Biochemist: The target is a bacterial DUF2188 domain-containing protein, or possibly one domain of it: MANYHVTQKKGQDGWNVQKEGGKKASAVASTQKQAEQLAKQFSSNNGGGEVRIHRPNGGPIRDSDTVKPGNDPKSIKDTKY

The starting nanobody, numbered sequentially, is: QVQLQESGGGLVQPGGSLRLSCSASGSISGFEYLGWYRQALGKQRELVANIDSDGGTAYIDSVKGRFTISRDNAKNMVYLQMNSLKPEDTAVYFCNAERQLSSSGYDAEDYWGQGTQVTVSS

Predicted structure:
């Protein structure tokens, strides 16, 4: 199970993607939309779990999305090659 | 159908710079995300950087501040400027384009280049 948080610290222009319990961000995005997409990708690749979305500027959790487990990082689809 | 072709890889010493280019055979304006991924020997392919249709960017922590992704929709090009290269950046780098097929985001098409080798060795 891999839960990720999408956060924006006070005074930060960007958004952090951080594994629950981790000390460092896994990624930093300039928009919340990109941070959410990356958090879902990371969670799916690590056994699935919850993506917890926080209010801006250091705010509390406002939403949570359930992510199903995936088998591989962003796969190559046969019809696209 | 879009074809992606990477260029600009090579051998470089630590601390050096490379600029990767990705040429698309068609318009990239319809893709929600364009990005660079890399795969080191014996490891799974991982995200490096992403850029969306509005110009928003994202980077994994290990490359933030050293790498810059950009796009040129008029030329159908995606770039990755890599500065302050380290041996751990050694990998095959792949260009990726993602087109969403529905507003829900569940239906997406991914297009991949064949990759370009980046080797950082002392």
């Amino acid at each position: 199970m891999a839960n990720y948080h999408v956060t924006q610290k006070k005074g930060q222009d960007g958004w952090n993607v951080q594994k629950e319990g981790g000390k460092k961000a896994s990624a930093v995005a300039s928009t919340q939309k990109q941070a959410e997409q990356l958090a879902k990708q990371f969670s799916s690749n690590n056994g699935g779990g919850e993506v917890r979305i926080h209010r801006p500027n250091g705010g509390p959790i406002r939403d949570s999305d359930t992510v199903k487990p995936g088998n591989d990082p962003k796969s190559i689809k046969d019809t696209k090659y | 159908q879009v074809q992606l072709q990477e260029s600009g890889g090579g051998l470089v010493q630590p601390g050096g710079s490379l600029r990767l280019s990705c040429s698309a055979s068609g318009s990239i304006s319809g893709f929600e995300y364009l990005g660079w991924y890399r795969q080191a020997l014996g490891k799974q392919r991982e995200l490096v950087a992403n850029i969306d249709s509005d110009g928003g960017t994202a980077y994994i922590d290990s490359v933030k501040g050293r790498f810059t992704i950009s796009r040129d929709n008029a030329k159908n090009m995606v770039y990755l400027q890599m500065n302050s290269l380290k041996p751990e950046d050694t990998a095959v780098y792949f260009c990726n384009a993602e087109r969403q097929l529905s507003s829900s985001g569940y239906d997406a098409e991914d297009y991949w280049g064949q990759g370009t080798q980046v080797t950082v060795s002392s």

Structural biologist: All the structures and binding outcomes here are computed, and none is measured.

Biochemist: What happens with G56L, A58W and D110M? In the nanobody's CDR2, Gly56 and Ala58 make backbone hydrogen bonds to target Gln34, and Ala58 rests against target Ala29. In CDR3, Asp110 forms a salt bridge with target Lys74.

Structural biologist: This variant is predicted to weaken binding, and it has no reliable placement on the target. The bulky side chains may crowd CDR2, and methionine cannot form a salt bridge, but these effects are inseparable here.

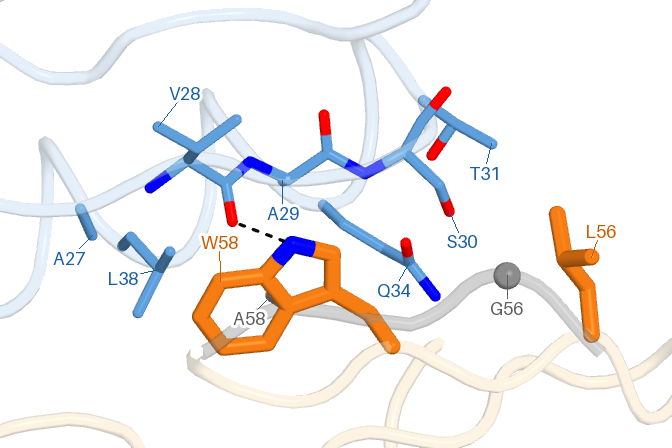
A58W and G56L near target Ala29, Ser30 and Gln34, with old side chains gray, new ones orange and target residues blue. Only one of the repeated predictions is pictured each time, with dashes for its possible hydrogen bonds; the text goes by what most predictions agree on, which may be fewer bonds.

Biochemist: And E32Y, T57Q and A58E? Glu32 in CDR1 pairs with target Lys33, Thr57's backbone bonds to target Ser30, and Ala58 meets target Ala29 and Gln34.

Structural biologist: Predicted binding weakens, with no trustworthy pose. Possible causes include losing a charge pair and forcing a carboxylate into alanine's small space.

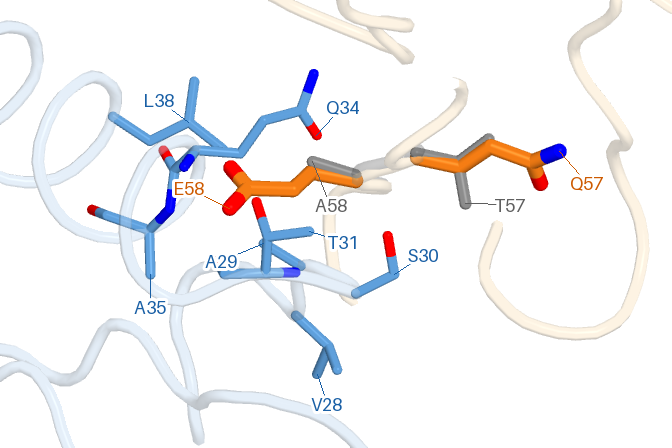
A58E and T57Q overlaid on the parent's pose, near target Ala29, Ser30 and Gln34.

Biochemist: What about T57P, N96L and E109N? Besides Thr57's bonds to target Ser30, these involve Asn96's hydrogen bond to target Lys74 and Glu109's contact with target Lys80.

Structural biologist: They are predicted to weaken binding, and the docking becomes uncertain. Proline has no backbone NH to donate, so it could disrupt the pairing with the target, though the other mutations may contribute.

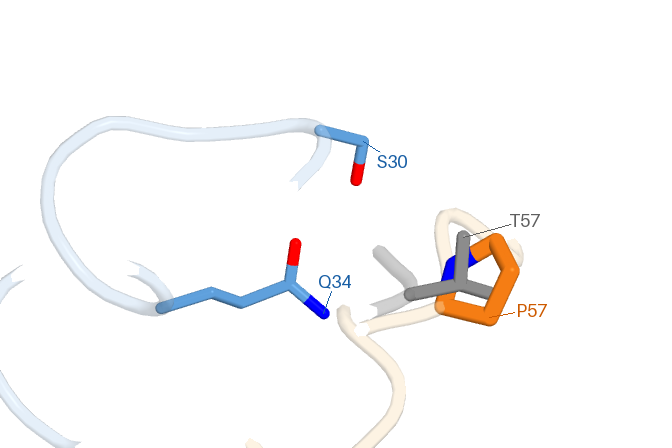
T57P beside target Ser30 and Gln34.

Biochemist: G56F, T57S and Y59R change three residues whose backbones bond to target Gln34, Ser30 and Val28, respectively. What follows?

Structural biologist: Weaker binding is predicted, without a dependable pose. Backbone bonds can survive substitution, but only if the new side chains preserve the loop's shape, which these may not.

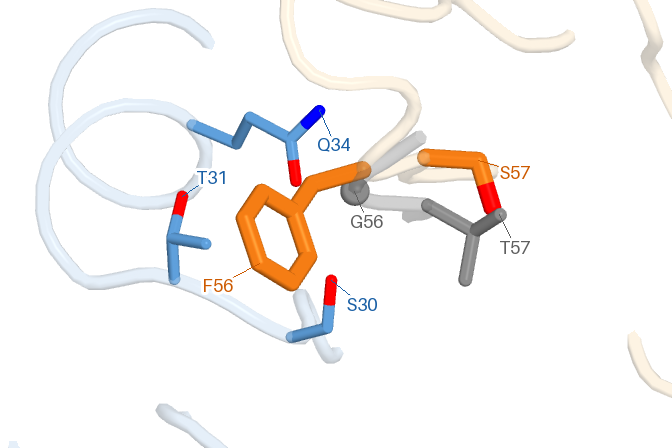
T57S and G56F near target Ser30, Thr31 and Gln34.

Biochemist: How do T57G, A58R and E109K fare? The original residues meet target Ser30, Ala29 and Gln34, and Lys80.

Structural biologist: The trio is predicted to weaken binding, and its position is unresolved. Glycine may loosen CDR2, arginine may not fit, and the new lysine may repel target Lys80. The parent sequence remains the starting one.

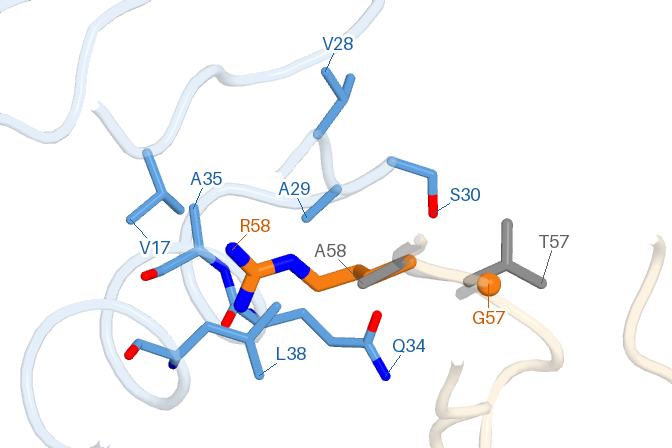
A58R and T57G overlaid on the parent's pose, near target Val28, Ala29, Ser30 and Gln34.

Biochemist: Next come D52A, S104R and Y106L. Asp52 in CDR2 lies against target Gln34, while the two CDR3 residues have no consistent partner.

Structural biologist: Together they are predicted to strengthen binding, and they enter the parent sequence. Ala52 only grazes target Gln34, and Arg104 and Leu106 make no lasting contact. The nanobody's Asn50 gains a backbone hydrogen bond with target Gln34, but Tyr37 and Asn96 lose their bonds to target Lys74, and Arg45 leaves target Ile76. CDR2 may settle better, although the contacts don't clearly explain the gain.

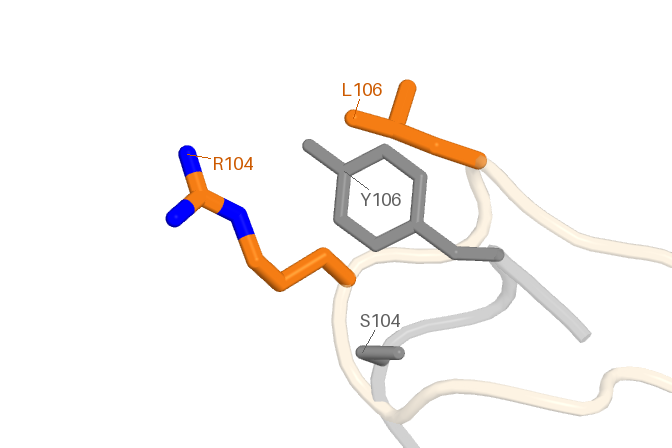
Y106L and S104R, with no target residue close enough to draw.

Biochemist: What does A108T do alone? Ala108 in CDR3 has no regular contact with the target.

Structural biologist: It strengthens predicted binding and is carried forward. Thr108 brushes target Lys74, and framework Arg45 regains its contact with target Ile76. The slightly larger, branched side chain may steady CDR3 beside this target loop.

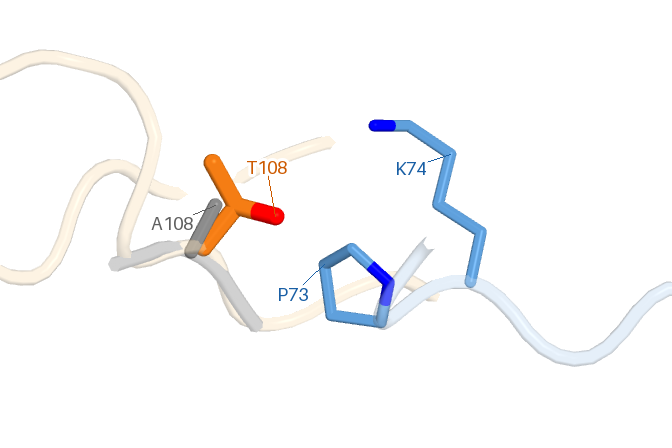
A108T near target Pro73 and Lys74.

Biochemist: And Q100I, where the CDR3 glutamine just reaches target Gln37?

Structural biologist: Predicted binding is essentially unchanged, so the parent sequence keeps Gln100. Isoleucine makes a similarly faint contact, while Arg45 loses target Ile76. Position 100 seems too peripheral for its polarity to matter much.

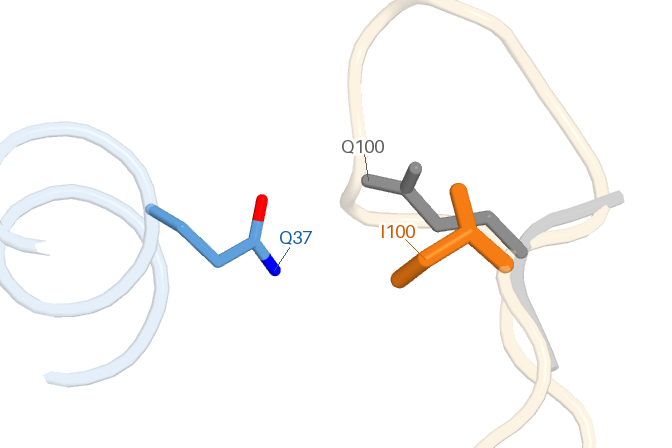
Q100I beside target Gln37.

Biochemist: What about N50F, G56S and G105L? Asn50 and Gly56 both hydrogen-bond to target Gln34, and Gly105 has no stable partner.

Structural biologist: These are predicted to weaken binding sharply, leaving no credible pose. Phenylalanine lacks asparagine's hydrogen-bonding amide, and replacing either glycine could strain a loop. Any of them might be responsible.

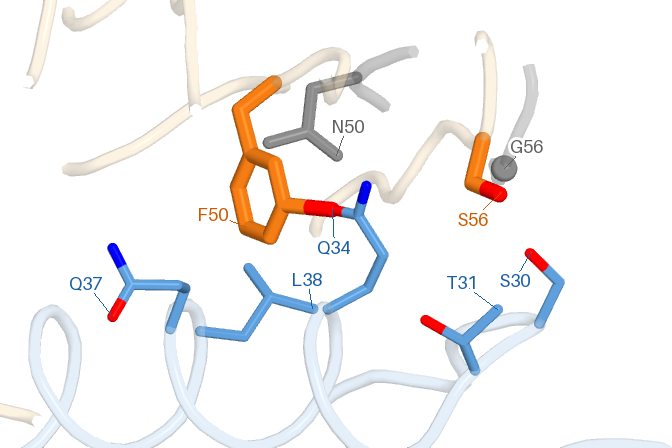
N50F and G56S near target Ser30, Gln34 and Gln37.

Biochemist: Then Y33A, Y59N and G105V? Tyr33 in CDR1 leans on target Gln34 and Gln37, Tyr59's backbone pairs with target Val28, and Gly105 is again unengaged.

Structural biologist: Binding is predicted to weaken greatly, and the nanobody has no clear placement. Removing Tyr33's ring plausibly takes a broad surface away from the target helix. However, this variant and the previous one both replace Gly105, so that could matter too.

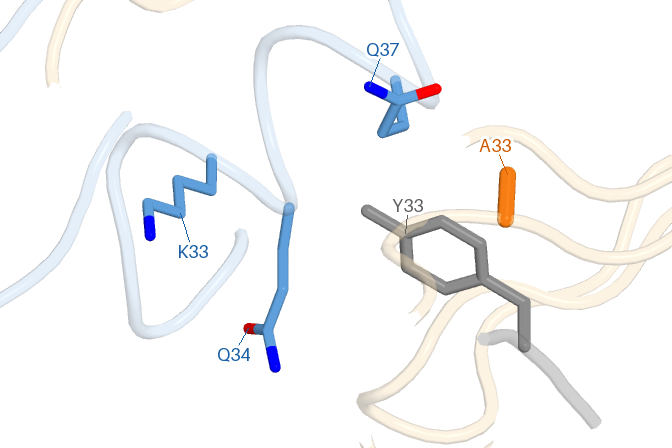
Y33A near target Lys33, Gln34 and Gln37.

Biochemist: How about I51V, Y59F and E98M? Ile51 skims target Gln34, Tyr59 has its backbone bond to target Val28, and Glu98 in CDR3 forms a salt bridge with target Lys74.

Structural biologist: The combination is predicted to strengthen binding and becomes the parent sequence. Val51 and Phe59 keep their predecessors' contacts, while Met98 lightly touches target Gln37 and Lys74. Giving up this salt bridge is evidently tolerable, perhaps because Asp110 still pairs with that lysine. Which mutation brings the gain is unclear.

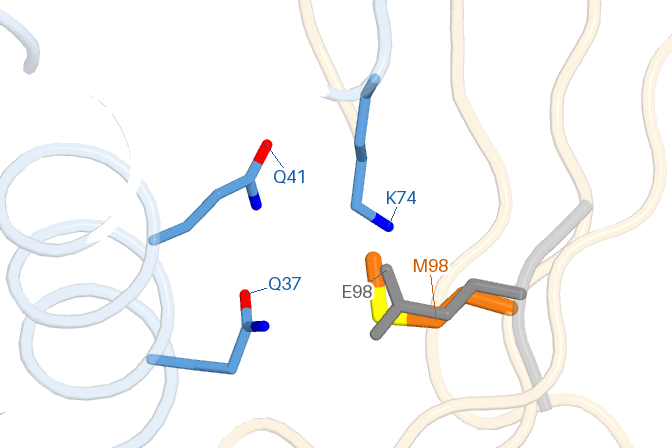
E98M near target Gln37, Gln41 and Lys74.

Biochemist: What of S53R, D107R and D110N? Ser53 in CDR2 and Asp107 in CDR3 have no settled contacts, and Asp110 bridges to target Lys74.

Structural biologist: The prediction is that they weaken binding. Neither arginine finds a partner, Asn110 only skims target Pro73, Ser75, Ile76 and Lys77, and framework Tyr37 comes off target Lys74. Losing that lysine's remaining salt bridge is a likely cause, and added positive charge may suit this basic loop poorly.

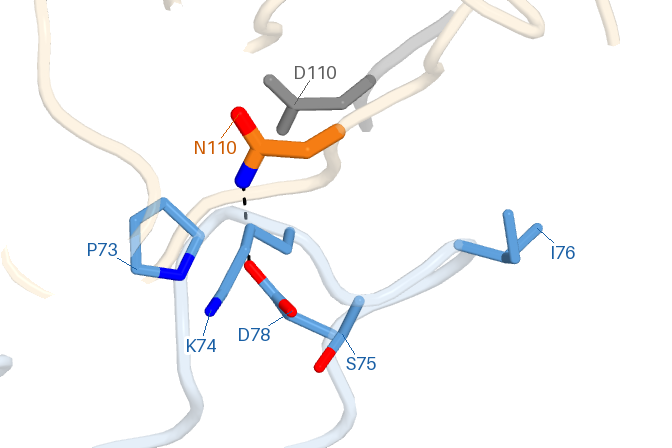
D110N near target Pro73, Lys74, Ser75 and Ile76.

Biochemist: And G30S, at a CDR1 position with no persistent target contact?

Structural biologist: It leaves predicted binding about level and is not kept. Serine finds no partner either, suggesting that this position lies outside the interface.

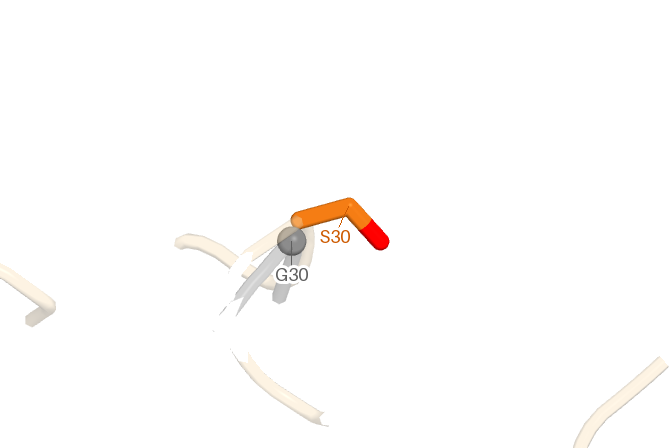
G30S, with no target residue near enough to show.

Biochemist: What happens with T57I, T108A and D110N? Thr57's backbone bonds to target Ser30 and Gln34, Thr108 brushes target Lys74, and Asp110 pairs with that lysine.

Structural biologist: This set is predicted to weaken binding. Ile57 retains the backbone bonds, but Ala108 and Asn110 hold no regular contacts. The nanobody's Tyr37 loses target Lys74, and its Lys64 loses target Val28. I suspect the CDR3 mutations, since one reverses an earlier gain and the other removes the salt bridge.

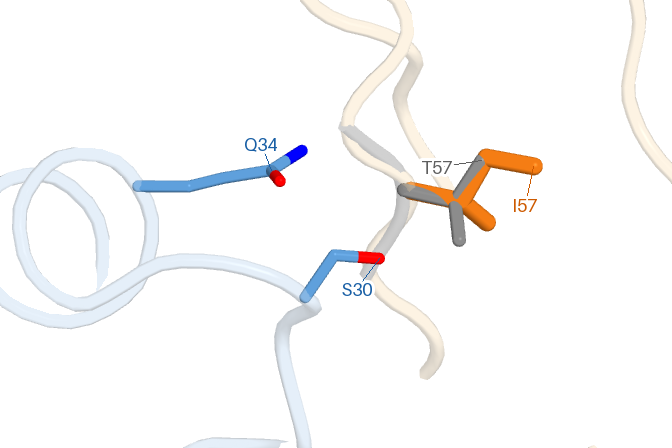
T57I beside target Ser30 and Gln34.

Biochemist: What about S53R alone, given that Ser53 has no consistent partner?

Structural biologist: Binding is predicted to stay much the same, and the parent sequence stands. Arginine stays unengaged too. This suggests that the earlier loss with S53R owes more to D107R, D110N or both.

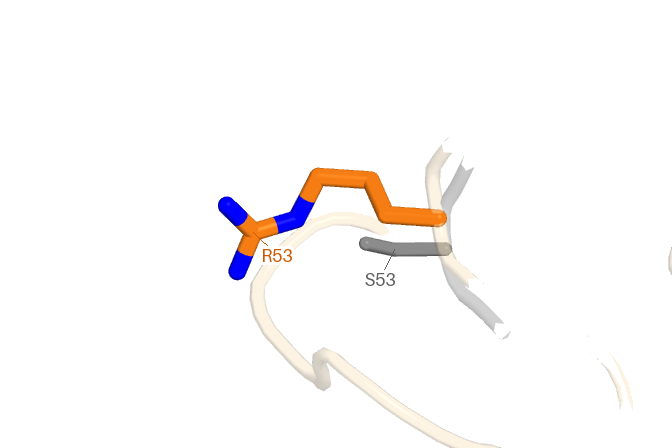
S53R, with no target residue within drawing range.

Biochemist: And G56R alone, replacing the glycine whose backbone bonds to target Gln34?

Structural biologist: It is predicted to weaken binding severely, and no convincing pose remains. Variants with leucine, phenylalanine or even serine here also lose their pose, though they carry other mutations. The likely lesson is that this spot needs glycine's tiny size or unusual backbone freedom.

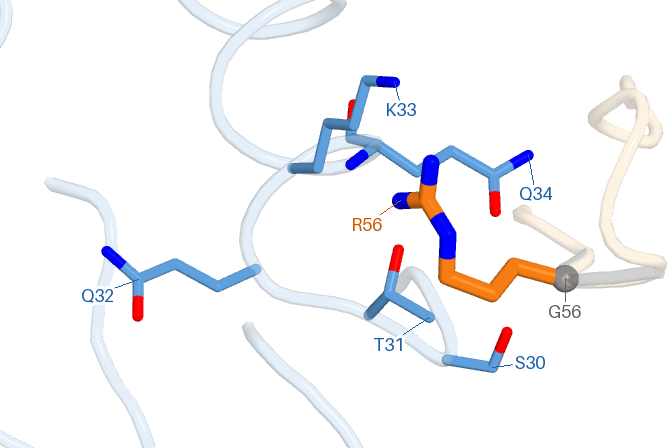
G56R overlaid on the parent's pose, near target Ser30, Thr31, Lys33 and Gln34.

Biochemist: Which design comes out best overall?

Structural biologist: The one carrying I51V, D52A, Y59F, E98M, S104R, Y106L and A108T. It is predicted to bind far more strongly than the start, with moderate confidence in the interface. Its sequence is: QVQLQESGGGLVQPGGSLRLSCSASGSISGFEYLGWYRQALGKQRELVANVASDGGTAFIDSVKGRFTISRDNAKNMVYLQMNSLKPEDTAVYFCNAMRQLSSRGLDTEDYWGQGTQVTVSS

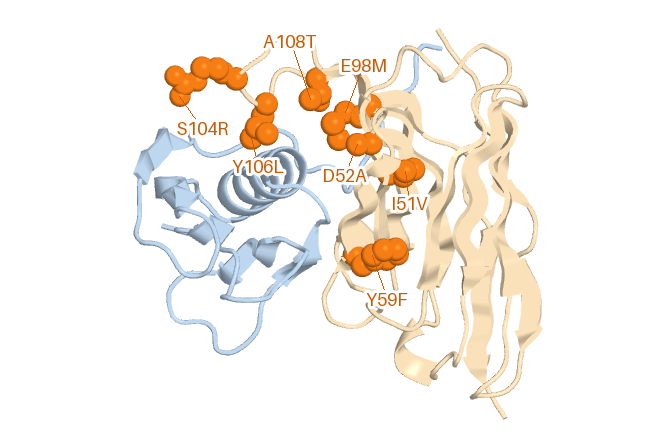
The whole final complex, with the target pale blue, the nanobody pale orange and side chains that differ from the start as orange spheres.

Biochemist: So what does this target want from a binder?

Structural biologist: The predictions favor a grip on three regions. Along the target's strand and loop, Ser26, Val28 and Ser30 pair backbone to backbone with the nanobody's Asp61, Phe59 and Thr57. Shape seems to matter most there, with glycine at 56, probably a small residue at 58, and an aromatic ring at 59 that need not carry a hydroxyl.

On the target helix, Gln34 takes hydrogen bonds from the nanobody's Asn50 and CDR2 backbone. Tyr33's ring covers target Gln34 and Gln37, and Tyr37 hydrogen-bonds to target Gln41. Leucines supply nonpolar contact: Leu47 against target Leu38 and Phe42, and, in the final model, Leu106 against target Lys40 and Gln41.

Target Lys74 appears to want one acidic partner, Asp110, with framework Tyr37, Arg45 and Trp112 around it and threonine rather than alanine at 108. The predictions argue most clearly against replacing Gly56. More tentatively, they discourage neutralizing Asp110, enlarging Ala58, replacing Gly105, or stripping away Asn50's amide or Tyr33's ring.